Designing a minibinder against a MarR-type helix-turn-helix protein

How can a small helical protein grip a surface that is partly oily, partly charged and partly exposed backbone? Nonpolar patches call for close packing, while polar groups need new partners to replace the water they lose. This is the problem posed by the target, an HTH marR-type domain-containing protein from Ralstonia.

The target sequence is: MCICTDKLQRMSQLPETPKCTALAVRQAARYVTQLYDRHLGEVGLTSSQFSVLVAIATAAAEPTMASVAEALVMDRTTLVRALQPMQRDGLLVQKAASRGRATALHLTPRGLALLKAAETHWRAAQQEIDDKFGAERASALREALFALTTT

The starting binder, 94 residues long, is: SKSFLELHADFQALQEAERYLVRLLRREPNGPEAERARRVLARVRALLRAGGNISPETRRYISRYVRYAKDGDKRQAARALRDLEAHLDRVEGQ

Co-folded model of the target and the binder:
């Protein structure tokens, strides 16, 4: 467990919590998720749903359950649960893939329209991060985090 | 100027290429395509660090490699990888 020094740090009045990678990432993820949820909520999307729509819309090869889960660093069970309300709301469909035996994921016209409407709100969330953290530092942070999840 | 979705498509194509190149190098670190894969991977990573904004032509070469690699078509993926490297040599001005 990566919280071994937190209690001692509180007693010392010095901020040493960032030494634990897992804690730092968990805290950042919660903060960023809440920030993006506030903005994307203006069009009825969560940040998780937005990420799924983007991954499907921008896939280089026909997106499948497996490839979308890989792109989002998400287990299949979590993705299946996230897809259910999105399918019910008519944002995406599952179809047989054009090649092989996989299930492909496709945005509906409604899903694509909602994704496009989200652009202004996504940019507002990006701007709030840039205002808080600095645009250059935010860019460096994204690069580091993407590097962490590849290789 | 590019739309939001076009910019994300560029970035995602580069990320997908990176993943398949890393996978190839893990499976066949000394295989016939390994040195080319290393050179192309370095360029893909440089493009990602620079923001991932690429020309439509570059995205087409990347996407072709990704599609063949995803399908497991080793022969066509190797050909697409050679074509991608040649394209990058022409336009990046190393």
């Amino acid at each position: 467990m990566c919280i071994c020094t937190d209690k001692l740090q509180r007693m010392s009045q010095l901020p040493e919590t960032p030494k634990c990678t897992a804690l730092a990432v968990r805290q950042a993820a919660r903060y960023v998720t809440q920030l993006y949820d506030r903005h994307l909520g203006e069009v009825g999307l969560t940040s998780s749903q937005f990420s799924v729509l983007v991954a499907i819309a921008t896939a280089a090869a026909e997106p499948t359950m497996a490839s979308v889960a890989e792109a989002l660093v998400m287990d299949r069970t979590t993705l299946v649960r996230a897809l259910q309300p999105m399918q019910r709301d008519g944002l995406l469909v599952q179809k047989a893939a054009s090649r092989g035996r996989a299930t492909a994921l496709h945005l509906t016209p409604r899903g694509l329209a909602l994704l496009k409407a989200a652009e202004t709100h996504w940019r507002a969330a990006q701007q709030e991060i840039d205002d808080k953290f600095g645009a250059e530092r935010a860019s460096a942070l994204r690069e580091a985090l993407f590097a962490l999840t590849t290789t | 100027s590019k739309s939001f979705l076009e910019l994300h498509a560029d970035f995602q194509a580069l990320q997908e290429a990176e993943r398949y190149l890393v996978r190839l190098l893990r499976r066949e670190p000394n295989g016939p395509e390994a040195e080319r894969a290393r050179r192309v991977l370095a360029r893909v990573r440089a493009l990602l660090r620079a923001g991932g904004n690429i020309s439509p032509e570059t995205r087409r070469y990347i996407s072709r490699y990704v599609r063949y690699a995803k399908d497991g078509d080793k022969r066509q993926a190797a050909r697409a990888l050679r074509d991608l490297e040649a394209h990058l040599d022409r336009v990046e001005g190393q």

All structures and outcomes here come from computed predictions, and no affinity has been measured. Every swap is made in the binder, and each design is compared with its parent, the best design up to that point.

What does methionine do in place of Ala13, a first-helix residue that only grazes the target's Ala60? The modelled interaction gets weaker. Methionine makes no better contact, while the binder's Gln12 loses its hydrogen bond to the target's Ala55 backbone, and binder residues Val66 and Arg67 come away from the target's Ala60 and Ala61. The longer side chain probably nudges its neighbours out of position.

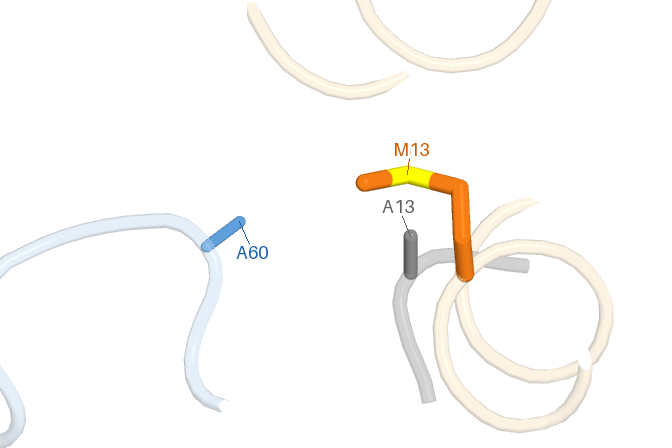
Methionine in place of Ala13 near the target's Ala60, with the old side chain gray, the new one orange and target residues blue. Only one of the repeated predictions is pictured each time, with dashes for its possible hydrogen bonds; the discussion ignores those that don't recur across predictions.

Phe4, early in the first helix, packs against the target's Phe50, Glu119 and Trp122. What happens with asparagine in its place? The modelled interaction becomes far weaker, and the binder can no longer be placed with confidence. A small polar amide is presumably a poor substitute for a broad ring among aromatic neighbours.

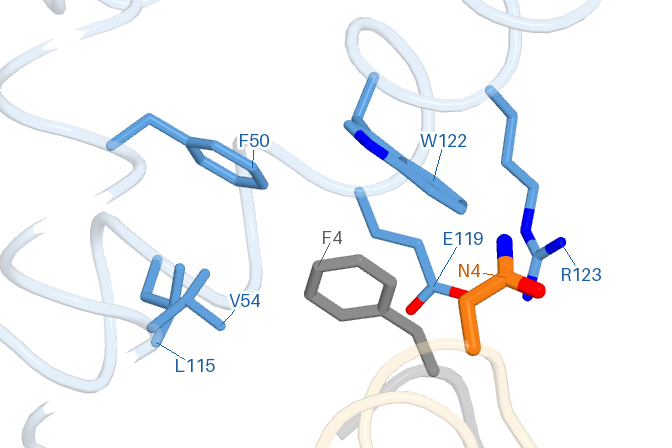
Asparagine in place of Phe4, overlaid on the parent's pose near the target's Phe50, Glu119 and Trp122.

How does a design fare with lysine in place of Leu5, methionine in place of His8 and tyrosine in place of Arg19? These first-helix residues rest, respectively, on the target's Leu115, on Val54 and Trp122, and on Glu70. The modelled interaction weakens sharply, leaving no reliable pose. Putting a charge against a leucine could be costly, but the three effects cannot be separated.

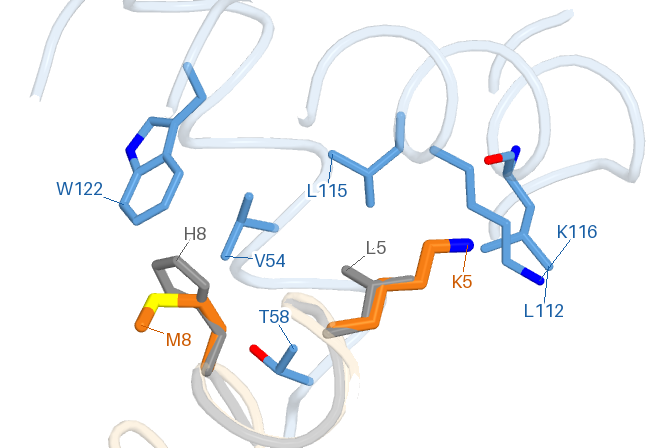
Lysine in place of Leu5 and methionine in place of His8, overlaid on the parent's pose near the target's Val54, Leu115 and Trp122.

Val66, in the third helix, packs on the target's Ala60. What if isoleucine stands in its place? The modelled interaction is about the same. Isoleucine keeps that contact, and the binder's Phe4 also reaches the target's Leu115. There seems to be room for the extra carbon but little to gain from it, so the parent stays.

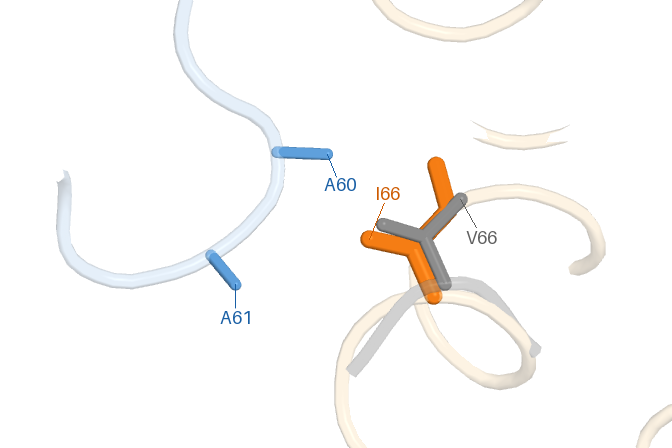
Isoleucine in place of Val66, near the target's Ala60 and Ala61.

What follows from phenylalanine in place of Arg45, a second-helix residue with no consistent target contact? The modelled interaction is much weaker, and the placement of the binder becomes uncertain. The contacts do not explain this, although an exposed oily ring might disturb the binder itself.

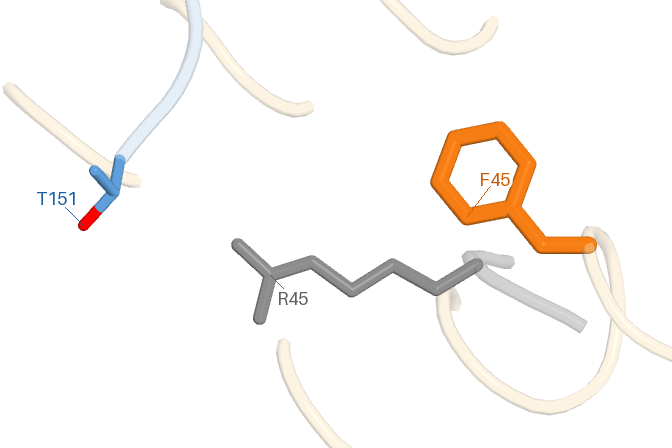
Phenylalanine in place of Arg45, overlaid on the parent's pose near the target's Thr151.

And what about phenylalanine in place of Arg67, which lies against the target's Ala61 from the third helix? This gives a weaker modelled interaction, with no dependable pose. A flexible chain with a water-loving tip may fit beside this target loop more easily than a rigid ring.

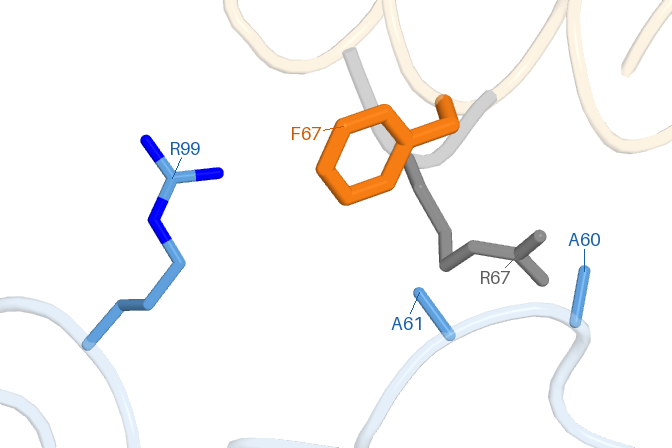
Phenylalanine in place of Arg67, near the target's Ala60, Ala61 and Arg99.

His8 packs on the target's Val54 and Trp122, Arg19 rests on its Glu70, and Lys70 in the binder's third helix hydrogen-bonds to its Glu62 backbone. What comes of methionine in place of His8, glutamate in place of Arg19 and phenylalanine in place of Lys70? The modelled interaction gets far weaker, and no convincing arrangement emerges. Glutamate could repel the target's Glu70, and a phenylalanine side chain cannot supply the hydrogen bond, but no single swap can be blamed.

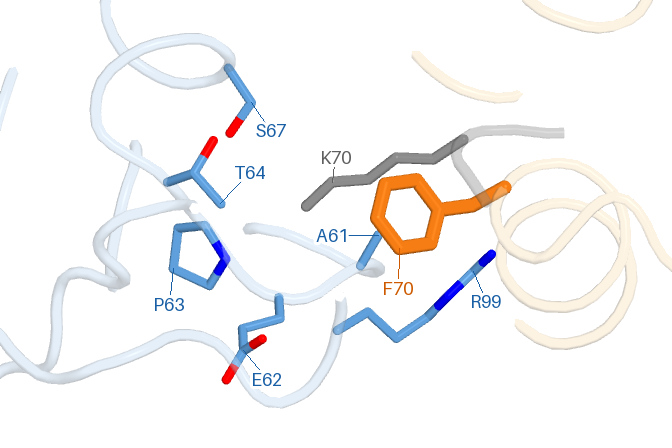
Phenylalanine in place of Lys70, near the target's Ala61, Glu62 and Thr64.

Gln12, in the first helix, hydrogen-bonds to the target's Ala55 backbone and to Thr58, on which it also packs. What does serine do in its place? The modelled interaction gets stronger, and this design becomes the parent. Serine gives up the bond to Ala55 but packs on Thr58 and bonds to its backbone. A short polar side chain may let the helix settle more comfortably against the target.

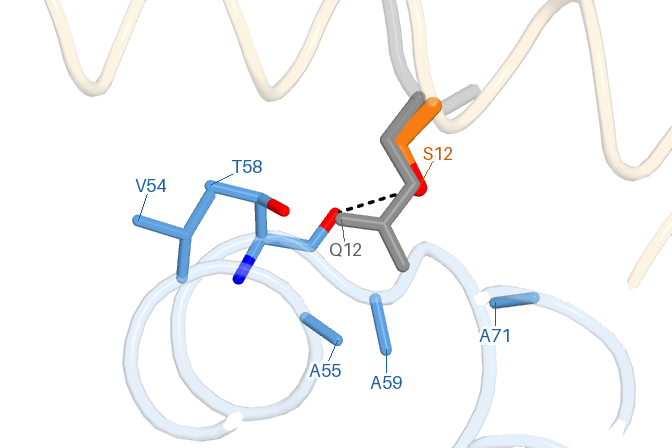
Serine in place of Gln12, near the target's Val54, Ala55 and Thr58.

What is the effect of isoleucine in place of Phe4, methionine in place of Ala13 and alanine in place of Arg45? In this parent, Phe4 packs on the target's Phe50, Leu115, Glu119 and Trp122, while Ala13 and Arg45 just brush its Ala60 and Thr151, respectively. The modelled interaction weakens greatly, with no trustworthy pose. The methionine was already unfavorable alone, and losing the ring may add to the cost.

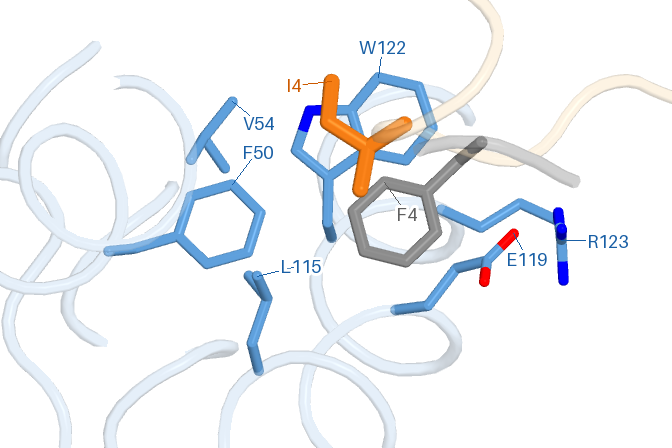
Isoleucine in place of Phe4, near the target's Phe50, Leu115 and Trp122.

How about valine in place of Phe4, aspartate in place of Glu16 and tyrosine in place of Arg49? Phe4 occupies the same patch, Glu16 in the first helix packs on the target's Ala60 and bonds to its backbone, and Arg49 in the second packs and forms a salt bridge with the target's Glu143. A much weaker modelled interaction results, and the pose is unresolved. Reduced packing, shorter reach and a lost charge could each contribute.

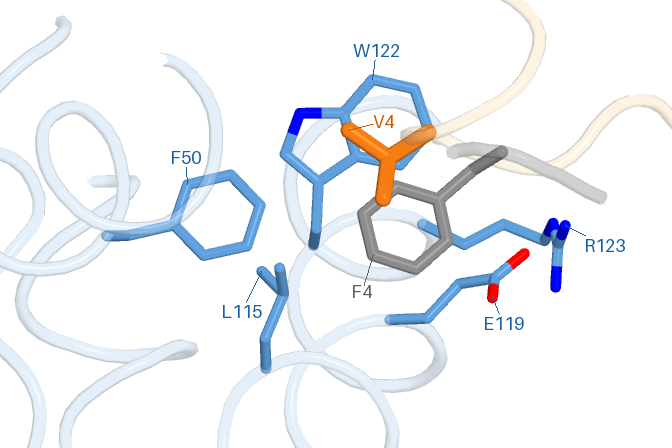
Valine in place of Phe4, near the target's Phe50, Leu115 and Trp122.

The binder's Lys70 now packs on the target's Ala61 as well as bonding to the Glu62 backbone. What happens with glutamine in its place? The modelled interaction becomes far stronger, making this the new parent. Glutamine keeps the same contacts, so they do not account for the gain. Perhaps a neutral amide, which is easier than a charged amine to draw out of water, suits this backbone partner better.

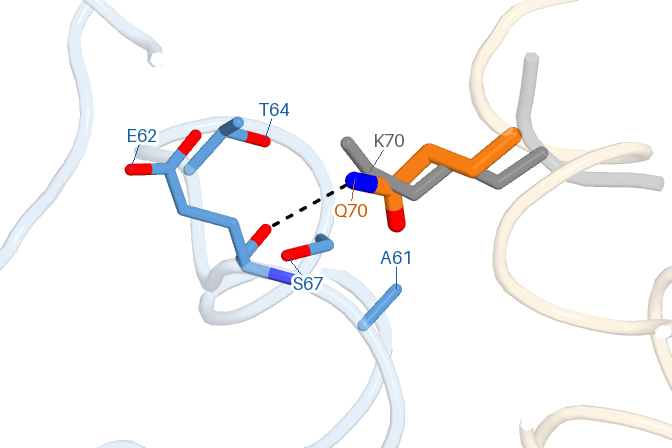
Glutamine in place of Lys70, near the target's Ala61, Glu62 and Thr64.

Ser63, in the third helix, lightly touches the target's Ala60. What does methionine in its place bring? The modelled interaction gets weaker. Methionine does pack on Ala60, and the binder's Glu16 gains a hydrogen bond to the target's Ala61 backbone. Added contact is evidently no guarantee of a better fit, and the bulk may crowd the loop.

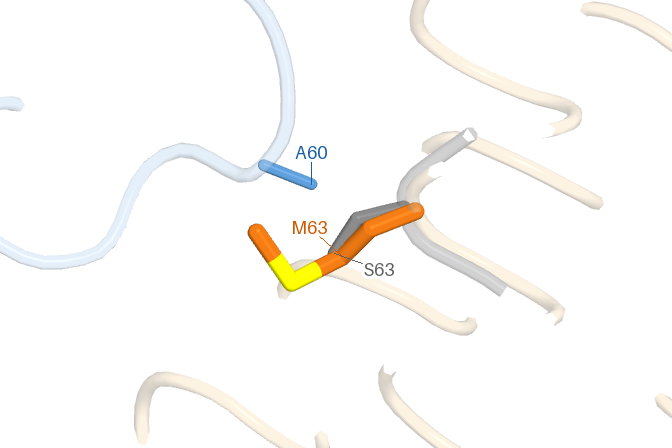
Methionine in place of Ser63, beside the target's Ala60.

What if alanine goes in place of Ser63, at that same glancing contact with the target's Ala60? The modelled interaction is essentially unchanged, and serine is retained. Alanine touches Ala60 just as lightly, suggesting that small size matters more than the hydroxyl in this parent.

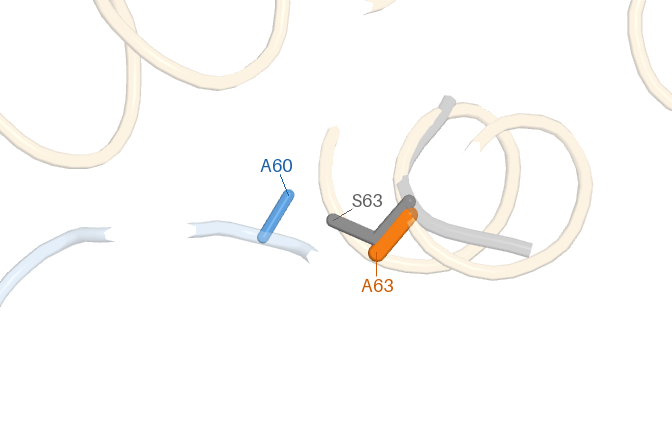
Alanine in place of Ser63, beside the target's Ala60.

How does a design do with tyrosine in place of Ser3, arginine in place of Leu5 and threonine in place of Asp73? Ser3 and Asp73, both in binder loops, skim the target's Arg123 and Arg99, respectively, while Leu5 packs on its Leu115. The modelled interaction is far weaker, and the docking is uncertain. A positive charge at position 5, near the target's Leu115 and Lys116, is again a suspect, though it is not tested alone.

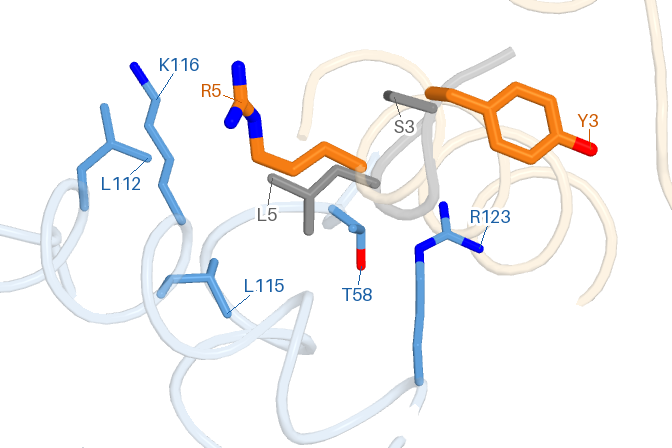
Tyrosine in place of Ser3 and arginine in place of Leu5, near the target's Leu115, Lys116 and Arg123.

What comes of serine in place of Leu7, methionine in place of His8 and tryptophan in place of Asp71? In the first helix, Leu7 has no lasting target contact and His8 currently packs on the target's Val54 and Thr58. In the third, Asp71 packs and forms a salt bridge with the target's Arg99. The modelled interaction strengthens, and all three swaps pass into the new parent.

Ser7 stays clear of the target, Met8 packs on its Val54 and Trp122, and Trp71 lies against Arg99 without the salt bridge. The binder's Arg26 gains a bond to the target's Thr151 backbone, Ser63 packs on Ala60 and bonds to its backbone, and Gln70 leaves the target's Ala61. Methionine plausibly suits the oily patch, and aromatic rings often pair well with arginine, but the credit cannot be divided. Met8 also appeared in two much weaker designs, which shows how companion swaps can obscure a residue's effect.

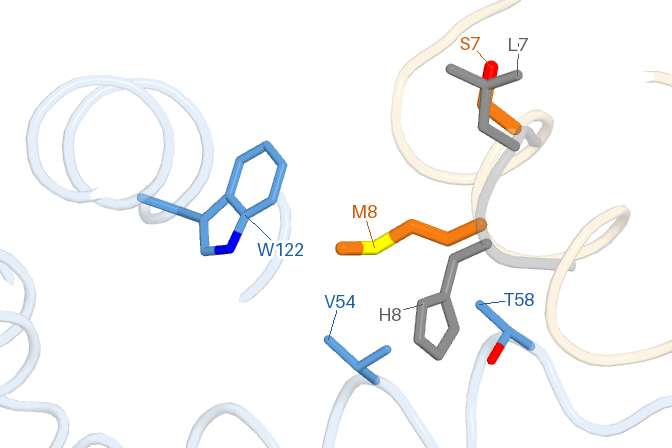
Serine in place of Leu7 and methionine in place of His8, near the target's Val54, Thr58 and Trp122.

Ala13 still only grazes the target's Ala60. What does glutamate do in its place? The modelled interaction gets much weaker. Glutamate packs on Ala60, but the binder's Glu16 stops doing so, and Ser12 loses both its hydrogen bond and its packing with the target's Thr58. As with methionine, a longer side chain seems to displace useful neighbours, and the charge may add to the penalty.

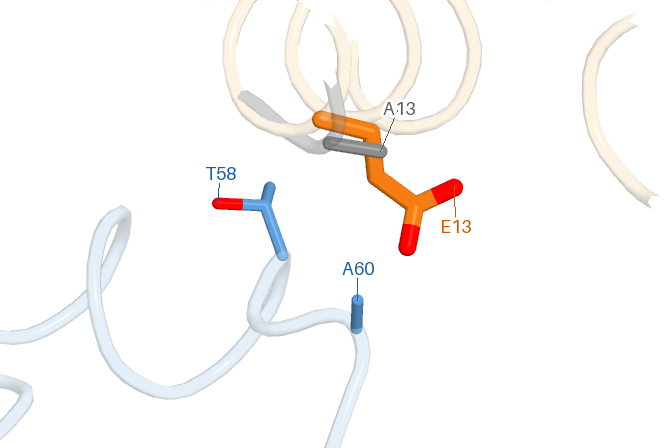
Glutamate in place of Ala13, near the target's Thr58 and Ala60.

What happens with lysine in place of Arg23, which forms a salt bridge from the first helix to the target's Glu70? The modelled interaction holds about level, and the parent is kept. Lysine makes the same bridge, so either positive group appears to serve.

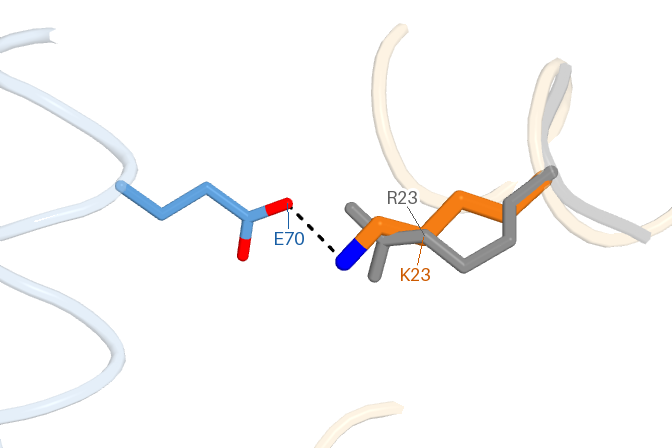
Lysine in place of Arg23, beside the target's Glu70.

Ser63 now packs on the target's Ala60 and bonds to its backbone. What does aspartate in its place do? The modelled interaction weakens. The packing remains, but that bond disappears, as does the one from the binder's Ser12 to the target's Thr58 backbone. If serine donates to a backbone carbonyl here, a charged aspartate could not take over that role.

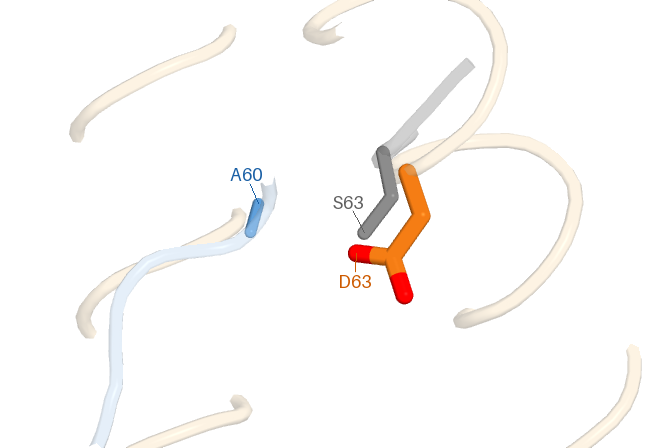
Aspartate in place of Ser63, beside the target's Ala60.

The best design overall carries serine in place of Leu7, methionine in place of His8, serine in place of Gln12, glutamine in place of Lys70 and tryptophan in place of Asp71. Its modelled interaction is far stronger than the starting binder's, and its interface is predicted with confidence.

Its sequence is: SKSFLESMADFSALQEAERYLVRLLRREPNGPEAERARRVLARVRALLRAGGNISPETRRYISRYVRYAQWGDKRQAARALRDLEAHLDRVEGQ

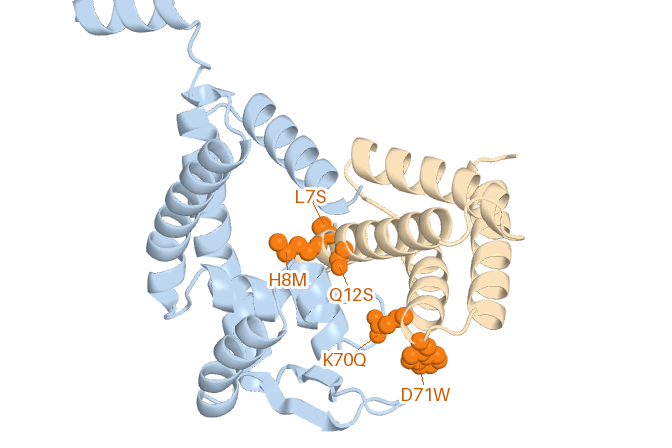
The whole final complex, with the target pale blue, the binder pale orange and side chains that differ from the start as orange spheres.

For this target, the predictions favor a nonpolar face on the binder's first helix: Phe4 against the target's Phe50 and Trp122, Leu5 against Leu115, Met8 against Val54 and Trp122, and Phe11 against Phe146. The case for Phe4 is the most direct, since Leu5 and Met8 are tested only in combinations and Phe11 is never varied.

Along the target's stretch from Thr58 to Glu62, they favor compact side chains and hydrogen bonds to backbone. That means serine at binder position 12, alanine at 13, a small neutral residue at 63, valine or isoleucine at 66 and, most strikingly, glutamine at 70, with Glu16 retained. A positive charge at binder position 23 complements the target's Glu70, and Trp71 and Asp73 meet its Arg99, although their individual worth is unknown.

The predictions argue against long side chains at binder position 13, bulk or negative charge at 63, phenylalanine at 45 or 67, loss of the ring at 4 and, more tentatively, a positive charge at 5.